# Fitting an antibody to a mixed hydrophobic and charged site

This site on a Clostridium SpaA-like prealbumin fold domain-containing protein mixes aliphatic and aromatic side chains with an aspartate and several lysines. A binder must cover the hydrophobic surface without stranding the charges.

Target: MSDTTSKENNENITDIMSEQNEEAKVLNSGEIIVISILECGENEYLQGVKINLYKINGLSPVLIESKVTNEEGKVIFSRVEEGCYRIIEIIDKKYFEKPKYISWNEIIIDNNNKKQKVVVVNKIKNNISPNKHKHCI

Starting antibody Fv: VH: QVQLVQSGAEVKKPGSSVKVSCKASGGPKPNKLSTDSWVRQAPGQGLEWMGGIIYIYGKINYAQKFQGRVTITADESTSTAYMELSSLRSEDTAVYYCARNDLPQVTYVWGQGTTVTVSS VL: DIQMTQSPSSVSTSVGDRVTITCRASQDADLFIAWYQQKPGKAPKLLIYDAKDLESGVPSRFSGSGSGTDFTLTISTLQPEDFATYYCQQSLSDPETFGGGTKVDIK

This is the structural model for those sequences.
């Protein structure tokens, strides 16, 4: 943003500082919502799954935050800075298939993409007869 | 956090049976997304897996060494798992542990152990 | 059944040393290896799961590596509270077998 507007209103310094604070707040208001579900005959929210948010900064992604899904299978990452991010779900690989991310698990936060949603689909491995043992909760 | 509390120590004669309980308490949820395992440790020895219940599959597996002598059961209403070992021998003297893995994460939690002494 | 061969069976060492403990699986165990610490009279305590993932609250001086059949637990700078017996365990297939243990003692 150019400096020309700030020079036009010298007597409104307090208003200018308030506008800068609001703009910084808006710029730092990125949001990533992750919903984890258990794929069975009736899709169900998957509570208790760890979701890691990594910021992609060149060679080595940096862990920003780790949260566990609630009763709605949901995690919300708030006040996310602009940048590129990767969502990784941590789940017991012995009993669950590899997570499937709908559409993709790498996310851009910028002025045109402030609010992002990732759906993670989980499937219990088929190790038992299908006859009466429910794989879903 | 979830806690596993086992029944108290027992002294048994050869040829008898022992039944150890393991009650789960605390933690955010009881559910069928878990496993319970039984592991023993003889004095001065390593850890030996005996068997377990995989609640998500409704399946009970036993180590072949104990097949026919061990029975693992559970009571969902009381959140309690049981392991019964029959035809006891002196070699069965050990500390018996229960362990729980609460899915969907890997979250192994162990009970305090139950000492079973088999002596004539 | 998958057999776990753990080595060494004991190590005599000093505070500040690097300790390396290995486990070999008789068959491919993928990444399904856990490492436990056990002190006398206590239940085992999980340190590492899925071969390399650190359990919550476990100090970062503990690390795990490996996949398939060869696995390693490393204590980078041994502390006084680390003298204990360590076990690996495979959980890929039942029975979920343990290694024979490694006793880490003060020199």
């Amino acid at each position: 943003m150019s400096d020309t507007t700030s020079k036009e209103n010298n007597e409104n310094i307090t208003d200018i500082m308030s506008e800068q604070n609001e703009e910084a707040k808006v710029l730092n208001s990125g949001e990533i919502i992750v919903i984890s579900i258990l794929e069975c005959g009736e899709n169900e929210y998957l509570q208790g799954v760890k979701i890691n948010l990594y910021k992609i900064n060149g060679l080595s992604p940096v862990l920003i935050e780790s949260k566990v899904t609630n009763e709605e299978g949901k995690v919300i990452f708030s006040r996310v800075e602009e940048g590129c991010y990767r969502i990784i779900e941590i789940i017991d690989k012995k009993y669950f298939e590899k997570p499937k991310y709908i559409s993709w698990n790498e996310i851009i936060i910028d002025n045109n993409n402030k609010k992002q949603k990732v759906v993670v689909v989980n499937k219990i491995k088929n190790n038992i007869s299908p006859n009466k043992h429910k794989h879903c909760i | 956090q979830v806690q596993l509390v086992q029944s108290g120590a027992e002294v048994k004669k050869p040829g008898s049976s022992v039944k150890v309980s393991c009650k789960a308490s605390g933690g955010p949820k009881p559910n069928k997304l878990s496993t319970d395992s039984w592991v023993r440790q003889a004095p001065g020895q390593g850890l030996e897996w005996m068997g377990g219940i995989i609640y998500i599959y409704g399946k009970i597996n036993y180590a072949q060494k104990f097949q026919g002598r061990v029975t693992i059961t559970a009571d969902e209403s009381t959140s309690t798992a049981y392991m019964e070992l029959s035809s006891l021998r002196s070699e069965d003297t050990a500390v018996y542990y229960c362990a729980r893995n609460d899915l969907p994460q890997v979250t192994y939690v162990w009970g305090q152990g139950t000492t079973v002494t088999v002596s004539s | 059944d998958i057999q776990m061969t753990q080595s060494p069976s004991s190590v005599s060492t000093s505070v500040g040393d690097r300790v390396t403990i290995t486990c070999r699986a008789s068959q491919d165990a993928d990444l399904f290896i856990a490492w436990y610490q056990q002190k006398p009279g206590k239940a085992p305590k999980l340190l590492i799961y899925d071969a390399k993932d650190l359990e919550s609250g476990v100090p970062s001086r503990f690390s795990g590596s490996g996949s398939g059949t060869d696995f390693t637990l490393t204590i980078s700078t041994l502390q006084p509270e680390d003298f204990a017996t360590y076990y690996c365990q495979q959980s890929l297939s039942d029975p979920e077998t343990f290694g024979g243990g490694t006793k880490v003692d003060i020199k």

Numbering is sequential along each chain. Residues labelled VH or VL are the binder's, and all others are the target's. Every structure and effect here comes from computation, not measurement. Each candidate is built on and compared with the template, the best design so far.

## VL Ser91 to Arg

For the VL Ser91 to Arg variant, predicted affinity rises. This CDR-L3 position keeps its backbone hydrogen bond to Lys94, and the long, positive side chain adds a salt bridge to Asp92, the likely source of the gain. This candidate becomes the template.

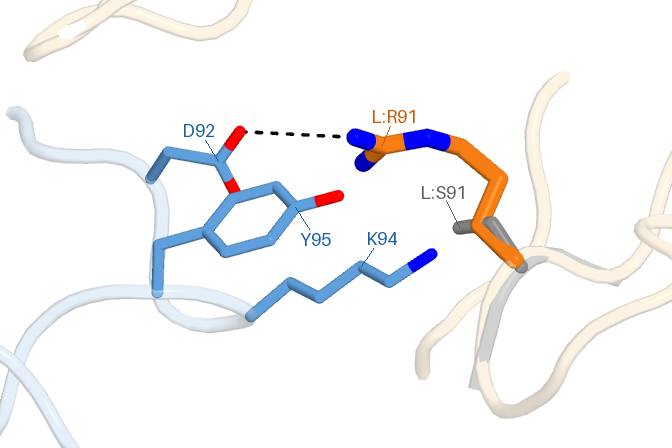
VL Ser91 to Arg beside Asp92, Lys94 and Tyr95, with the old side chain gray, the new one orange and the target blue. Only one of the repeated predictions is pictured each time, with dashes for its possible hydrogen bonds; the text goes by what most predictions agree on, which may be fewer bonds.

## VH Leu33 to Phe, Thr35 to Val, Pro104 to Thr; VL Asp50 to Phe

Together these edits are predicted to be strongly affinity-reducing, and no reliable pose emerges. In the template, VH Pro104 of CDR-H3 nestles among Leu46, Gly48, Val49, Ile91 and Phe96. Polar threonine may suit that hydrophobic pocket poorly, but no edit is isolated.

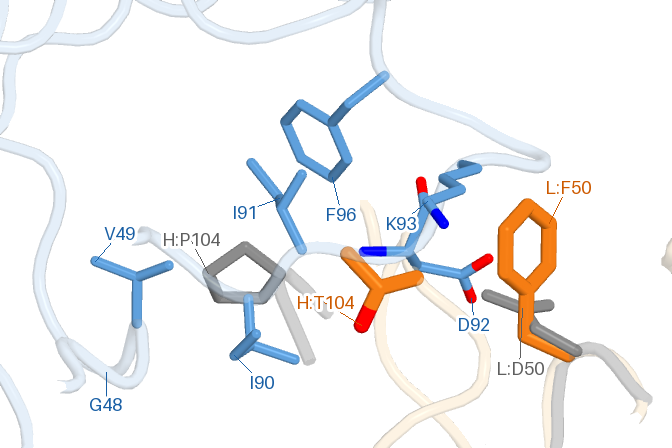
VH Pro104 to Thr and VL Asp50 to Phe, overlaid on the template's pose near Val49, Ile91 and Lys93.

## VH Leu33 to Trp, Ile56 to Val, Pro104 to Ala; VL Ser56 to Asp

This binder is expected to stick far worse than the template, and its placement is uncertain. Alanine could underfill the pocket, although the other edits also alter contacts with Ile137, Ile124 and Lys50.

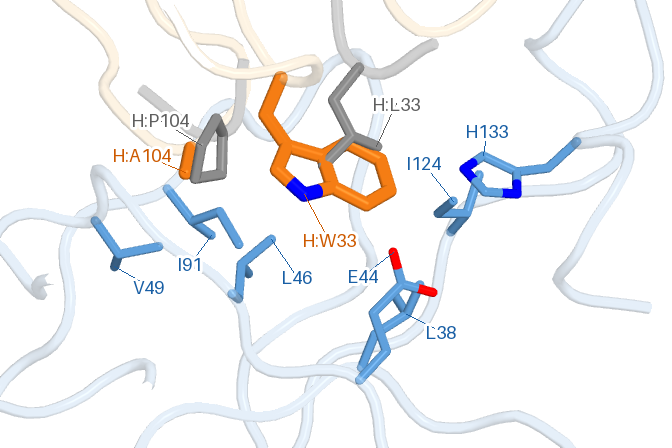
VH Pro104 to Ala and Leu33 to Trp near Leu38, Leu46 and Ile91.

## VH Thr35 to Val, Tyr57 to Phe

Predicted affinity falls. VH Val35 in CDR-H1 still touches Tyr95. In CDR-H2, VH Phe57 lacks the hydroxyl for the hydrogen bond to the Lys125 backbone, and leaves Tyr95 and Ile124 for Ser129, Pro130 and His135. Either edit could be responsible.

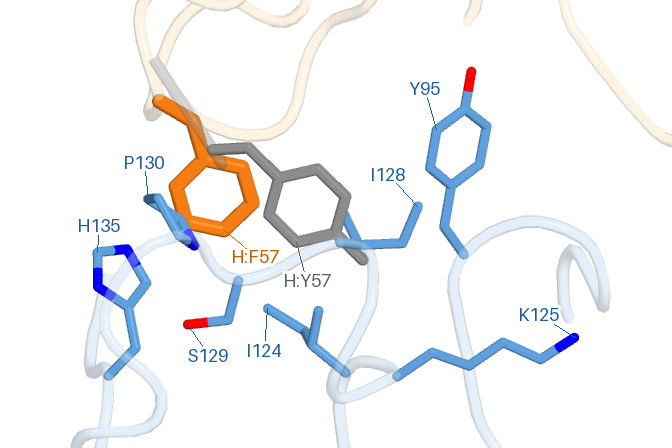
VH Tyr57 to Phe near Tyr95, Lys125, Ile128 and Pro130.

## VH Tyr57 to Phe, Pro104 to Asp; VL Phe32 to Tyr, Asp50 to Tyr

This set is computed to be sharply affinity-reducing, with no dependable complex. Burying a carboxylate in the hydrophobic pocket would be costly, but the other edits, including those beside Lys93, cannot be cleared.

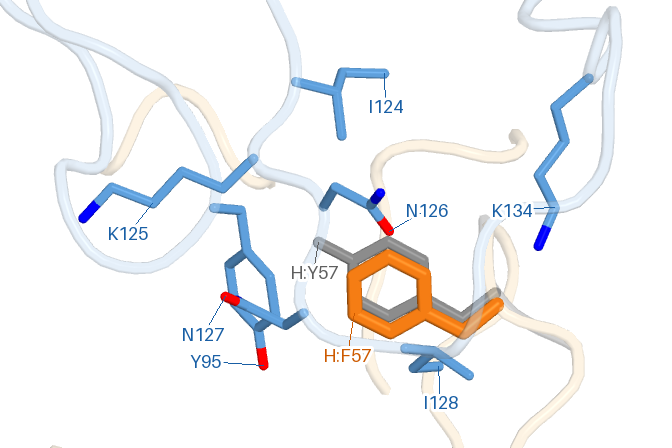
VH Tyr57 to Phe, superposed on the template's pose near Tyr95, Lys125 and Ile128.

## VH Thr35 to Val, Asn101 to Glu

The binder bearing this pair is predicted to stick worse. VH Asn101 in CDR-H3 hydrogen-bonds to Asp92, whereas glutamate brings a like charge close, and the VL Arg91 salt bridge disappears. Repulsion is plausible, though the valine may contribute.

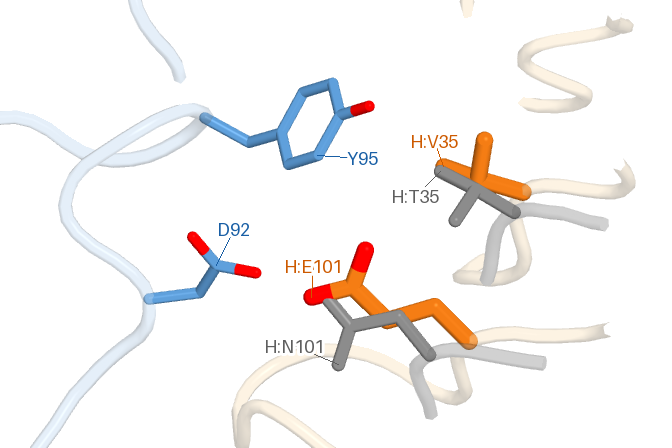
VH Asn101 to Glu and Thr35 to Val beside Asp92 and Tyr95.

## VH Tyr57 to Phe, Gln105 to Asn

Modelled affinity falls steeply, and the binder has no settled position. VH Gln105 in CDR-H3 hydrogen-bonds to the Gly48 backbone and lies against Val49 and Lys50. Asparagine, one carbon shorter, may not reach, but it is not tested alone.

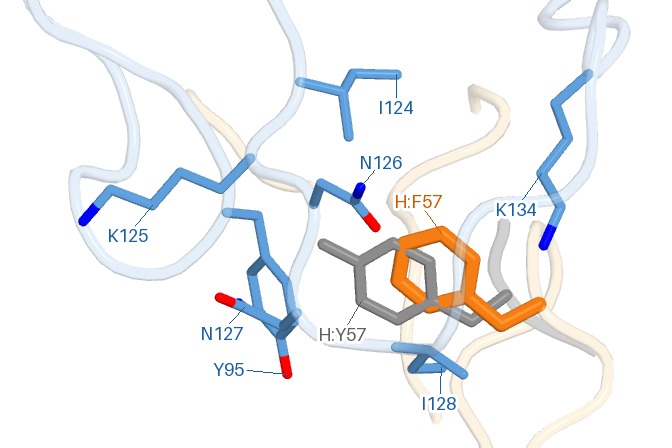
VH Tyr57 to Phe, placed on the template's pose near Ile124, Lys125 and Ile128.

## VH Lys32 to Leu, Val106 to Asn

The prediction for this pair is strongly affinity-reducing, without a trustworthy pose. VH Lys32 only grazes Cys136, while VH Val106 in CDR-H3 rests against Asp92. Losing that compact nonpolar contact is one possible cause.

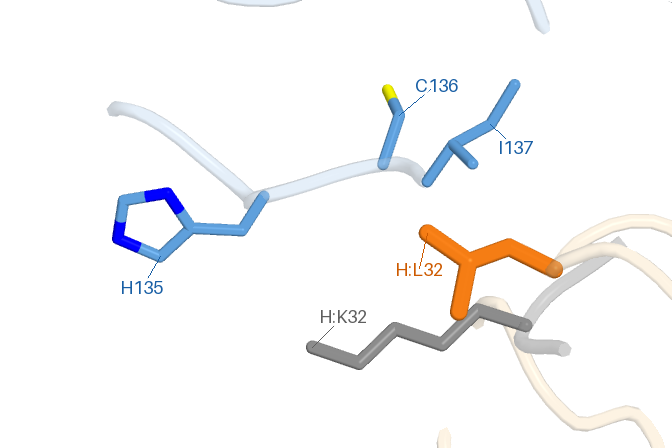
VH Lys32 to Leu, overlaid on the template's pose near His135, Cys136 and Ile137.

## VH Asn101 to Gln, Leu103 to His, Pro104 to Thr; VL Tyr49 to Asp

This binder is expected to stick much worse and cannot be placed reliably. Polar groups replace nonpolar contacts with Tyr95 and Phe96, with the pocket, and between framework VL Tyr49 and Ile90. Their separate costs are unknown.

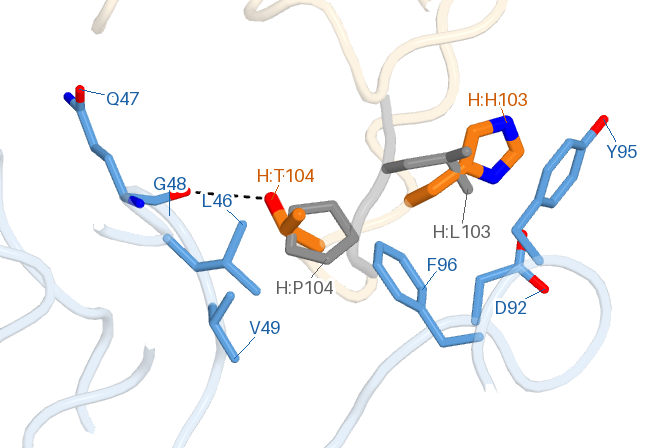
VH Pro104 to Thr and Leu103 to His near Val49, Tyr95 and Phe96.

## VL Arg91 to Asn

For the VL Arg91 to Asn variant, predicted affinity drops sharply, leaving the pose uncertain. Asparagine cannot form the salt bridge to Asp92. Yet the original serine holds a pose without it, so that loss does not fully explain the result.

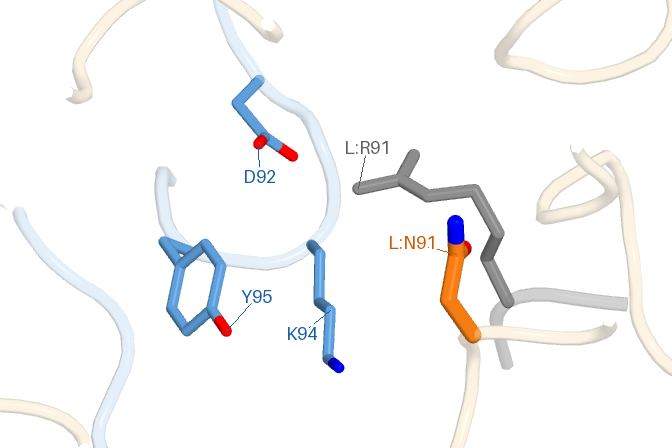
VL Arg91 to Asn beside Asp92, Lys94 and Tyr95.

## VH Pro28 to Ser, Tyr57 to Phe, Pro104 to Leu; VL Asp94 to Asn

These edits are predicted to be affinity-enhancing and are all carried into the new template. VH Leu104 occupies the same pocket and, unlike proline, has a backbone NH. It makes a backbone hydrogen bond with Lys50, while the one with Asp92 passes to VH Leu103. VH Val106 gains contact with Ile90.

VH Phe57 lies along Tyr95 and Ile128 to Pro130, and VH Ser28 makes no lasting contact. The salt bridges from VL Asp94 to Lys94 and VL Arg91 to Asp92 are lost. A better-seated CDR-H3 may outweigh those losses, but no edit can be credited alone.

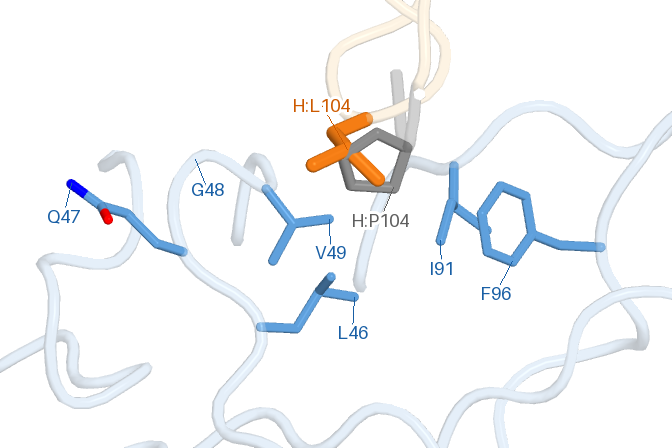
VH Pro104 to Leu among Leu46, Val49, Ile91 and Phe96.

## VH Leu103 to Met

The binder bearing VH Met103 is expected to stick about as well as the template, which stays unchanged. Flexible, nonpolar methionine reproduces leucine's contacts with Asp92, Tyr95 and Phe96. VL Leu92 loses a backbone hydrogen bond to Lys94 at no evident net cost.

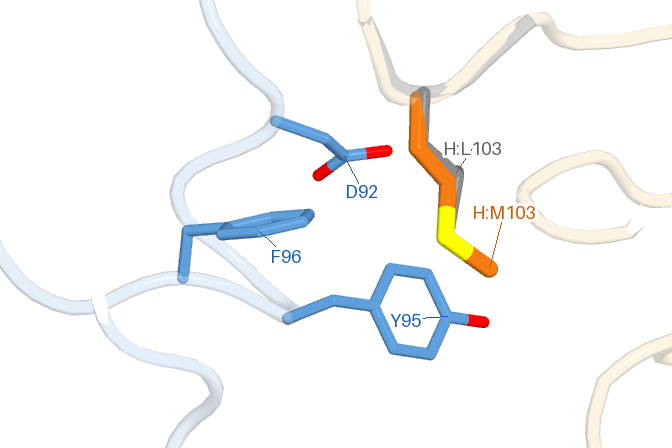
VH Leu103 to Met against Asp92, Tyr95 and Phe96.

## VH Ile56 to Val, Gln105 to Pro; VL Asp50 to Glu, Ser56 to Thr

Computed affinity falls a long way, and no credible pose remains. Proline removes the amide that binds Gly48 and constrains CDR-H3, while glutamate may disturb the VL Asp50 salt bridge to Lys93. Neither explanation is isolated.

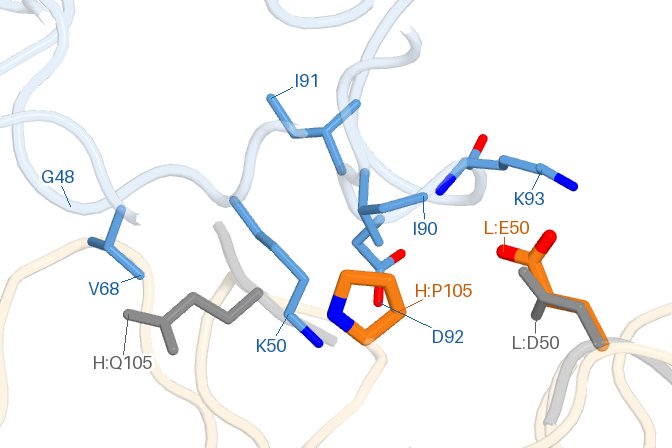
VH Gln105 to Pro and VL Asp50 to Glu, superposed on the template's pose near Gly48, Lys50 and Lys93.

## VH Leu33 to Val, Leu103 to Phe, Leu104 to Tyr; VL Leu92 to Ile

This combination is modelled as strongly affinity-reducing, with uncertain placement. Adjacent aromatic rings may crowd the CDR-H3 tip, and the smaller VH Val33 may fall short of Phe96 and Ile137.

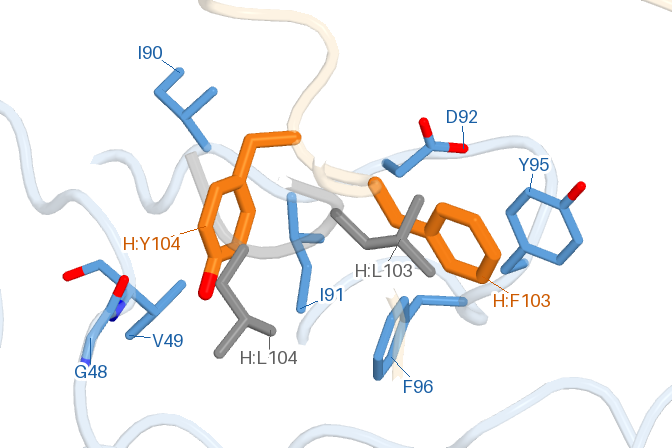
VH Leu104 to Tyr and Leu103 to Phe, overlaid on the template's pose near Ile91, Tyr95 and Phe96.

## VH Val106 to Tyr

The binder bearing VH Tyr106 is predicted to stick far worse, with no reliable pose. Valine fits against Ile90, Ile91 and Asp92, where a large ring probably lacks room.

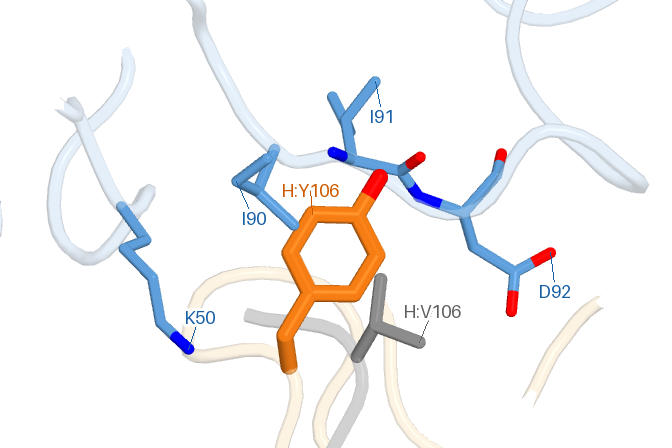
VH Val106 to Tyr, placed on the template's pose near Ile90, Ile91 and Asp92.

## VH Leu33 to Trp, Leu103 to Met

Predicted affinity rises, and both edits enter the template. In CDR-H1, VH Trp33 keeps leucine's contacts with Phe96 and Ile137 and extends to Leu38, Leu46 and Ile124. VH Gln105 gains a backbone hydrogen bond to Lys50.

Methionine alone is neutral on the same template, so the broad indole ring likely supplies the gain. Its earlier pairing with VH Ala104 and other edits shows how a combination can hide a useful change.

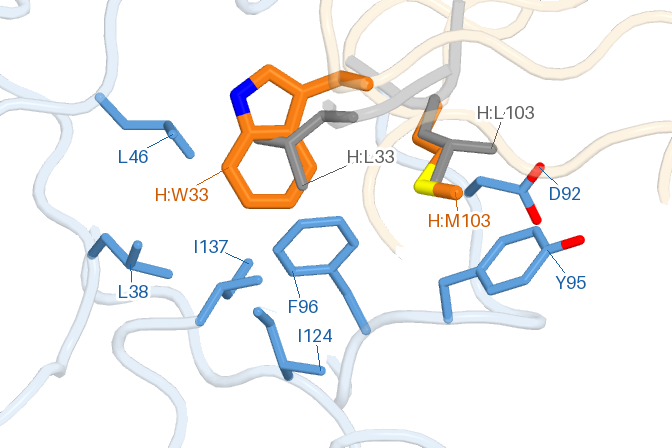
VH Leu33 to Trp and Leu103 to Met near Leu38, Leu46, Phe96 and Ile124.

## VH Thr35 to Val

VH Thr35 to Val is predicted to be affinity-reducing. Valine still touches Tyr95, but VH Ile54 loses that ring, VH Met103 loses side-chain contact with Asp92, and VH Gln105 loses its backbone bond to Lys50. The two side chains are similar in shape, so threonine's hydroxyl may help position the loops.

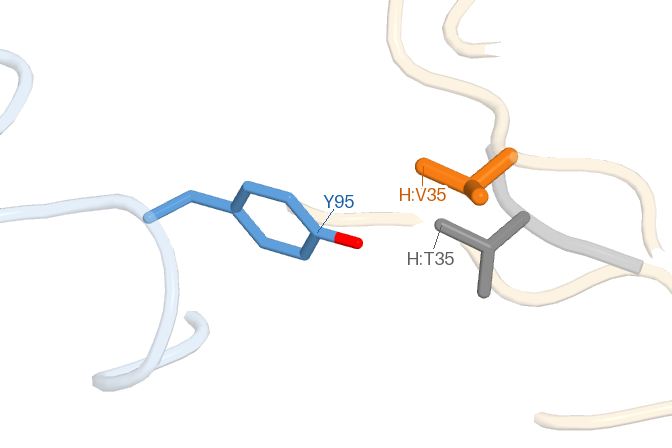
VH Thr35 to Val beside Tyr95.

## The final design

The best design carries VH Ser28, Trp33, Phe57, Met103 and Leu104, with VL Arg91 and Asn94. Its predicted binding is far better than the start's, and its modelled interface is moderately confident.

Final sequence: VH: QVQLVQSGAEVKKPGSSVKVSCKASGGSKPNKWSTDSWVRQAPGQGLEWMGGIIYIFGKINYAQKFQGRVTITADESTSTAYMELSSLRSEDTAVYYCARNDMLQVTYVWGQGTTVTVSS VL: DIQMTQSPSSVSTSVGDRVTITCRASQDADLFIAWYQQKPGKAPKLLIYDAKDLESGVPSRFSGSGSGTDFTLTISTLQPEDFATYYCQQRLSNPETFGGGTKVDIK

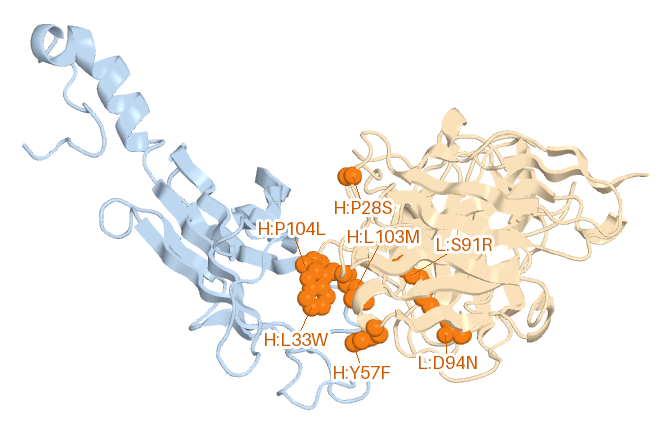
The final complex, with the target pale blue, the binder pale orange and the changed side chains as orange spheres.

## What this target wants

The predictions favor a hydrophobic centre: leucine at VH 104 in the pocket, leucine or methionine at VH 103 against Tyr95 and Phe96, compact valine at VH 106, and tryptophan at VH 33 spanning the neighbouring nonpolar surface.

Around it, they favor keeping VH Thr35 beside Tyr95, VH Asn101 bonded to Asp92 and VH Gln105 bonded to Gly48. Acidic VL Asp50, Asp53 and Glu96 complement Lys93 and Lys94. Arginine is the preferred residue tried at VL 91, although its salt bridge does not persist.

They argue against valine at VH 35, tyrosine at VH 106 and asparagine at VL 91. On weaker evidence from combined edits, they also disfavor small, polar or aromatic replacements at VH 104, asparagine or proline at VH 105, and negative charge beside Asp92.